Client: The target is acyl carrier protein from Actinomycetes.

Target sequence: MRFDGGEEPGERGEIAVYETLKNILVDTLKVAPEQVTPEATKDDLDLDSLAFVELSMVLGKEHGLHISDDELFDMETVGDIVALMEERAGERS

Starting minibinder sequence: SPYGEEEKGIIREEAEVVRREIEEVREKLAPVRREIRRLQRRRARGELGGEVARLLREANRIMDGLRNIFKSLMIELNTLESLL

Predicted complex (target, then binder):
Amino acid sequence: MRFDGGEEPGERGEIAVYETLKNILVDTLKVAPEQVTPEATKDDLDLDSLAFVELSMVLGKEHGLHISDDELFDMETVGDIVALMEERAGERS
Amino acid sequence: SPYGEEEKGIIREEAEVVRREIEEVREKLAPVRREIRRLQRRRARGELGGEVARLLREANRIMDGLRNIFKSLMIELNTLESLL
Repeated sequence: MRFDGGEEPGERGEIAVYETLKNILVDTLKVAPEQVTPEATKDDLDLDSLAFVELSMVLGKEHGLHISDDELFDMETVGDIVALMEERAGERS
Repeated sequence: SPYGEEEKGIIREEAEVVRREIEEVREKLAPVRREIRRLQRRRARGELGGEVARLLREANRIMDGLRNIFKSLMIELNTLESLL
């Protein structure tokens, strides 16, 4: 379900962003769901540079979040990526 | 979209060609990733000689080449799909 502009992005928005990232990691990048935690690193998830190209394109195309593969690669953990996504989404609202 | 249905049909066909090319790149990537993992395990076991380092550099060069092709194909696909 999409949040319309009638509510502040908050805990519901943060949960939606995390679940969005987790779904991409699992469905597109084939990460085992049980490996996805906020503390998981790119090495923990066996993500390479192609994964970040694909993540960047999916975020832009399917979610309107324009984050480069270089920016994503600079993040250490899943939680870092979520924070970047939240920051970028909040700048648009 | 400024395109009619016949033009959109052609664009969809080209997008499918690009999708197949992307899958071909993924197929070539698998053995390179496997080799990188094998070399990383050798290094983790203490094989710290220059041969392992050299082979990792060579495998990473191949990976970078595949990444560049993949990125170009993904950009092309996105452009084609944006026309629909």

Consultant: The structures and binding effects discussed here, however plausible, are computed rather than measured.

Client: Is the interaction with the target likely to be reinforced by the binder replacement R37Y?

Consultant: No, likely left as is. Neither arginine nor tyrosine at this first-helix position yields a reliable binding pose, so the starting design remains the current lead.

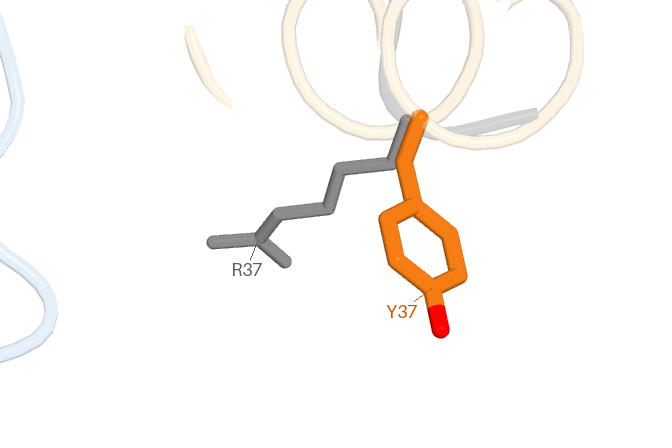
R37Y, with the old side chain gray and the new one orange; target residues, blue in close-ups, are too distant to appear here. Each close-up shows one of several predicted models, with close polar atoms joined by dashes; the text follows the consensus of the predictions, so the two can differ.

Client: Does the F70Y variant bind more tightly than the current lead?

Consultant: No, less tightly, by prediction. It adds a hydroxyl to a ring on the second helix, but neither version docks convincingly, so contacts cannot explain the loss.

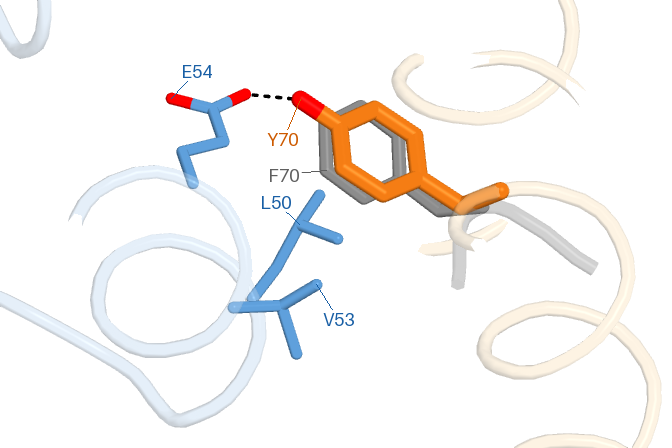
F70Y beside target Leu50, Val53 and Glu54.

Client: How do P2S, L39R and R45E together change binding?

Consultant: They erode predicted binding. The binder loses a loop proline and changes charge at two first-helix positions. With no trustworthy pose, the cause is unclear.

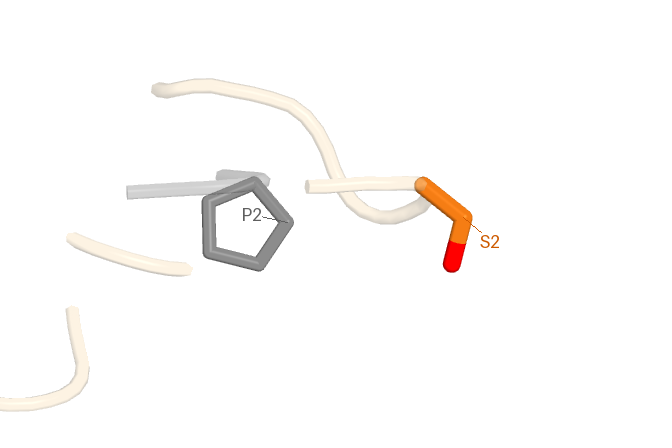
P2S, with no target residue near enough to draw.

Client: Do R26D, L29F and R37K give better affinity than the current lead has?

Consultant: No, poorer computed affinity. The first helix takes a charge reversal, an aromatic ring and a shorter basic side chain, and its placement stays uncertain.

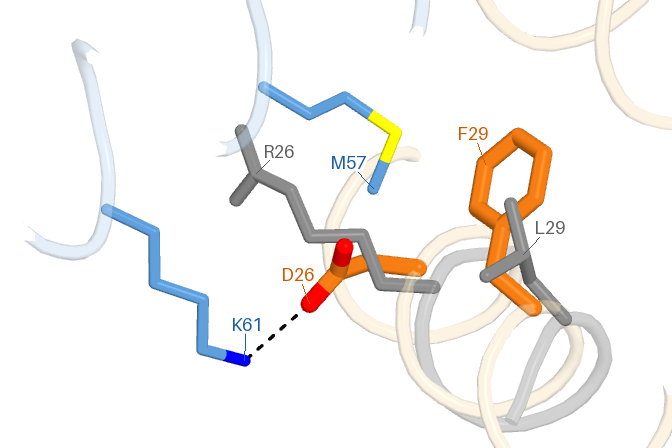
R26D and L29F with target Met57 and Lys61.

Client: Are R33K, K71I and I75W likely to reinforce the interaction?

Consultant: No, they likely undermine it. The first helix keeps its charge, while the second loses a lysine and gains a bulky ring. Again there are no dependable contacts to interpret.

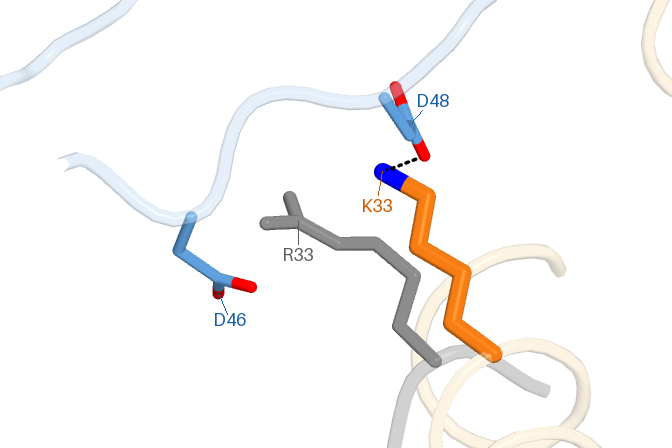
R33K near target Asp46 and Asp48.

Client: Does the L29H variant bind more tightly than the current lead?

Consultant: Yes, far more tightly in the predictions, and it becomes the current lead. The leucine version has no reliable pose, whereas His29, on the binder's first helix, rests against target Asp48 and Leu50 and hydrogen-bonds to target Ser49. A compact polar ring probably suits this partly polar patch, offering a bond that leucine's side chain cannot make.

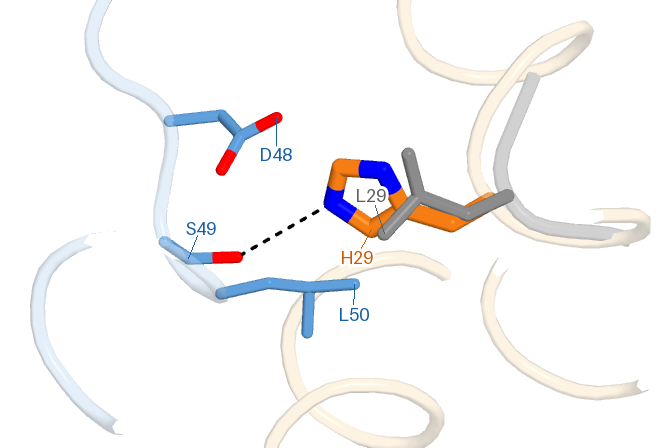
L29H with target Asp48, Ser49 and Leu50.

Client: Briefly, how does K71R change binding?

Consultant: It boosts predicted binding and is carried forward. On the second helix, both lysine and arginine touch target Val53 and form a salt bridge with target Asp69. The contacts alone do not explain the gain, though arginine's broader charged group may suit this acidic area better.

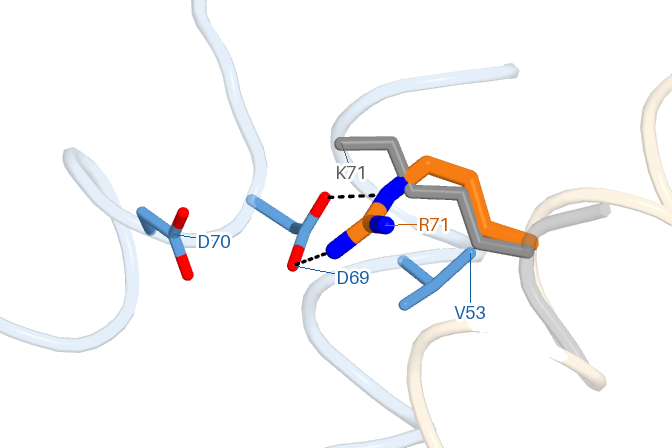
K71R with target Val53, Asp69 and Asp70.

Client: Does N78L improve on the current lead's affinity?

Consultant: No, expected affinity is poorer. Asn78, on the binder's second helix, contacts target Met57 and Lys61 and hydrogen-bonds to the lysine. Leucine keeps only the methionine contact, suggesting that the polar amide matters.

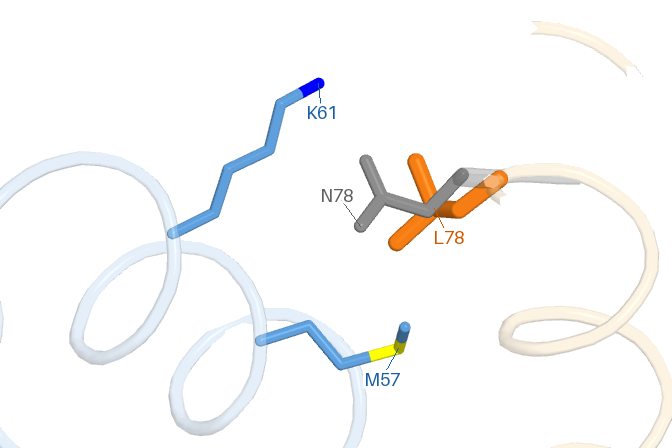
N78L beside target Met57 and Lys61.

Client: Is the interaction likely to be reinforced by R33H, R37K and M63A?

Consultant: Yes, likely greatly reinforced, and all three enter the current lead. On the binder's first helix, His33 still lies against target Asp48 but gives up arginine's salt bridge to target Asp46 and its hydrogen bond to the backbone of target Leu47. Binder Lys37 preserves that position's own bridge to Asp46.

On the binder's second helix, Ala63 only grazes target Ser49, as methionine does, and Arg67 gains contact with target Phe73. Smaller side chains may let the helices settle better, but no single replacement can take the credit.

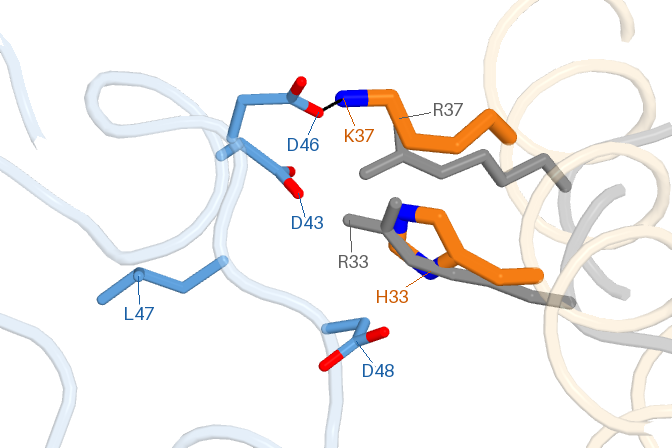
R33H and R37K with target Asp43, Asp46, Leu47 and Asp48.

Client: Does the K37R variant bind more tightly than the current lead?

Consultant: No, about as tightly, as modelled, so lysine stays. Either base pairs with Asp46 in the target's loop. This suggests the preceding gain owes more to R33H, M63A or both.

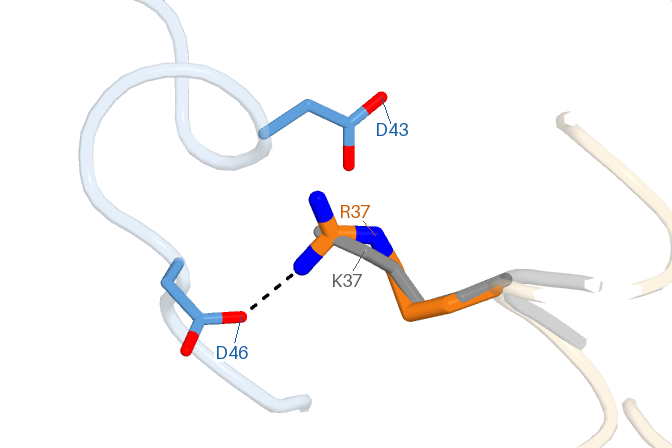
K37R near target Asp43 and Asp46.

Client: How does F70Y change binding in this background?

Consultant: It leaves predicted binding about as is, and phenylalanine stays. Both rings cover target Leu50 and Val53. Tyrosine trades packing against target Glu54 for a hydrogen bond to it, apparently an even exchange.

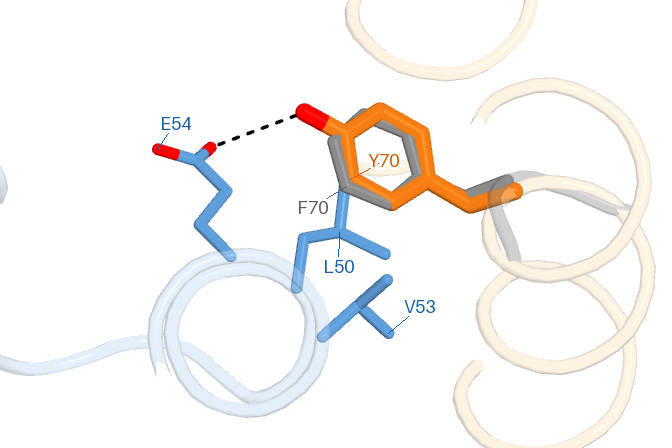
F70Y with target Leu50, Val53 and Glu54.

Client: Do R26V, R67Y and I75W give the binder better affinity?

Consultant: No, far poorer predicted affinity, and no credible pose remains. In the current lead, Arg26 forms a salt bridge with target Glu54, Arg67 bridges to target Asp69 and Asp70, and Ile75 only brushes target Met57. Removing two positive charges facing an acidic surface plausibly hurts, although the bulky tryptophan may contribute.

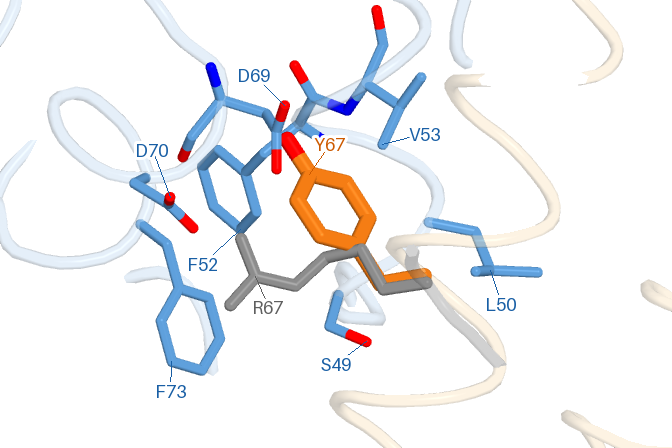
R67Y with target residues including Val53, Asp69, Asp70 and Phe73.

Client: Is F70D likely to reinforce the interaction?

Consultant: No, it likely undermines it severely. Aspartate keeps the contact with target Leu50 but loses target Val53 and Glu54, and a new contact between binder Arg26 and that leucine does not compensate. Since tyrosine is tolerated in the current lead, the site seems to want a large ring, and an acid may also repel Glu54.

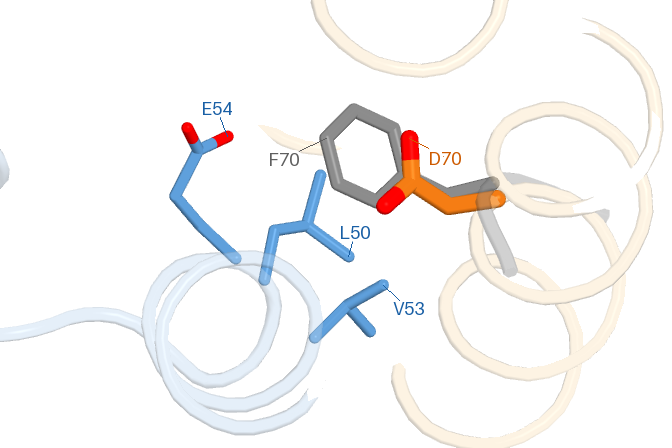
F70D beside target Leu50, Val53 and Glu54.

Client: Does the R67N variant bind more tightly than the current lead?

Consultant: No, less tightly, by prediction. Besides its salt bridges, binder Arg67 lies across target Ser49, Leu50, Val53 and Phe73. Asparagine reaches only Ser49, with a hydrogen bond, and Val53. Elsewhere, binder Glu81 gains a bridge to target Lys61, while binder Asn78 loses target Met57. The lost reach and charge probably outweigh the new bonds.

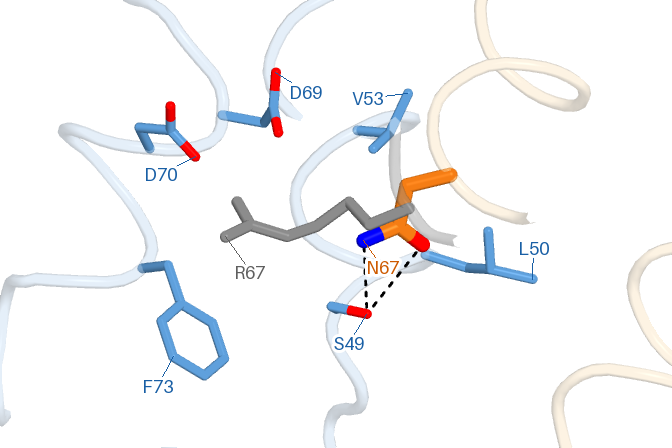
R67N with target Ser49, Leu50, Val53, Asp69, Asp70 and Phe73.

Client: What does H29Y do to binding?

Consultant: It sharply erodes modelled binding. Tyrosine keeps histidine's contacts with target Asp48 and Leu50 and the hydrogen bond to target Ser49, so local contacts do not explain the drop. Binder Arg67 does lose target Phe73, hinting that the larger ring shifts the fit.

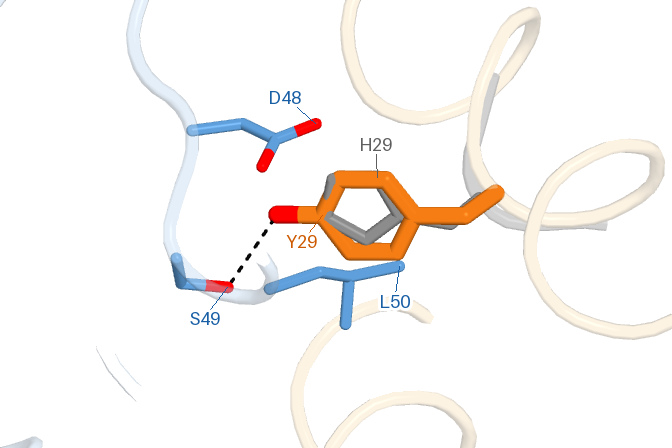
H29Y beside target Asp48, Ser49 and Leu50.

Client: Do H29S, H33N and R71I give better affinity than the current lead has?

Consultant: No, far poorer computed affinity. Binder Ser29 keeps only target Leu50, losing the hydrogen bond, and binder Asn33 merely skims target Asp48 and Ser49. Binder Ile71 retains target Val53 but lacks the bridges that arginine now makes to target Asp69 and Asp70. Contacts with target Phe73 and Met57 also drop out elsewhere. The damage may be shared among the replacements.

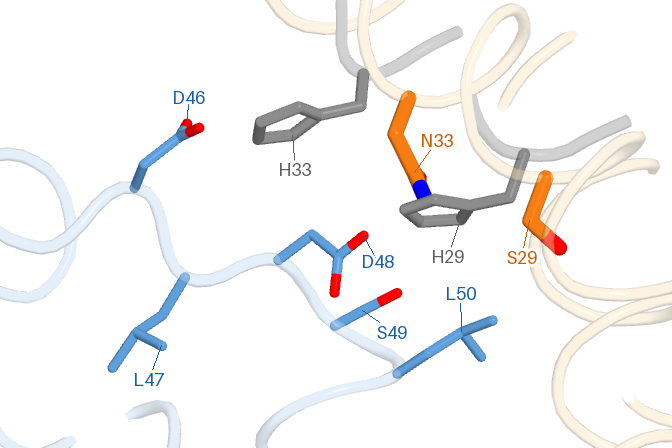
H29S and H33N with target Asp46, Leu47, Asp48, Ser49 and Leu50.

Client: Is the interaction likely to be reinforced by R67F?

Consultant: No, likely undermined. Phenylalanine still meets target Ser49, Leu50 and Val53, but loses target Phe73 and both salt bridges. New contacts from binder Lys37, Met74 and Glu81 to target Asp43, Glu54 and Lys61, respectively, do not make up the difference. As with asparagine, the missing positive charge is a likely cause.

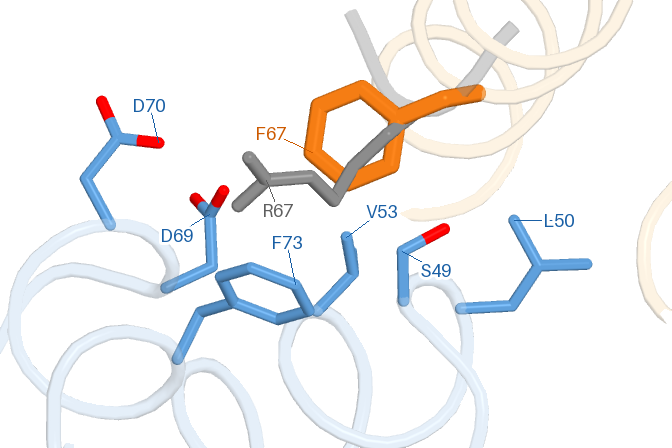
R67F with target Ser49, Leu50, Val53, Asp69, Asp70 and Phe73.

Client: Which variant ranks best overall?

Consultant: The one carrying L29H, R33H, R37K, M63A and K71R. It is predicted to bind far better than the start, with a confidently modelled interface.

Its sequence: SPYGEEEKGIIREEAEVVRREIEEVREKHAPVHREIKRLQRRRARGELGGEVARLLREANRIADGLRNIFRSLMIELNTLESLL

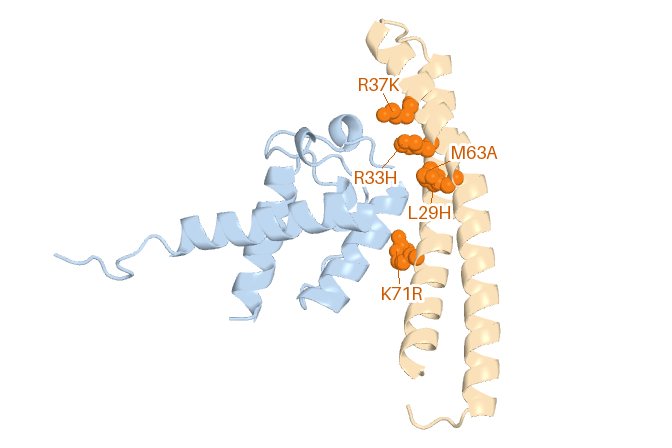
The whole complex, with the target pale blue, the binder pale orange and side chains that differ from the start as orange spheres.

Client: What does this target want from a binder?

Consultant: The predictions favor positive charges around a hydrophobic center. On the binder's first helix, Arg26 pairs with target Glu54, and either lysine or arginine at position 37 pairs with target Asp46. Binder His29 and His33 lie against target Asp48, and His29, the best residue tried at its position, also hydrogen-bonds to target Ser49.

On the second helix, they favor arginines at 67 and 71 for target Asp69 and Asp70, and an aromatic ring at binder position 70 over target Leu50 and Val53. Binder Met74 covers target Val53 and Met57, while binder Asn78 offers a polar partner to target Lys61.

They disfavor leucine or tyrosine at binder position 29, an uncharged residue at 67, aspartate at 70 and leucine at 78.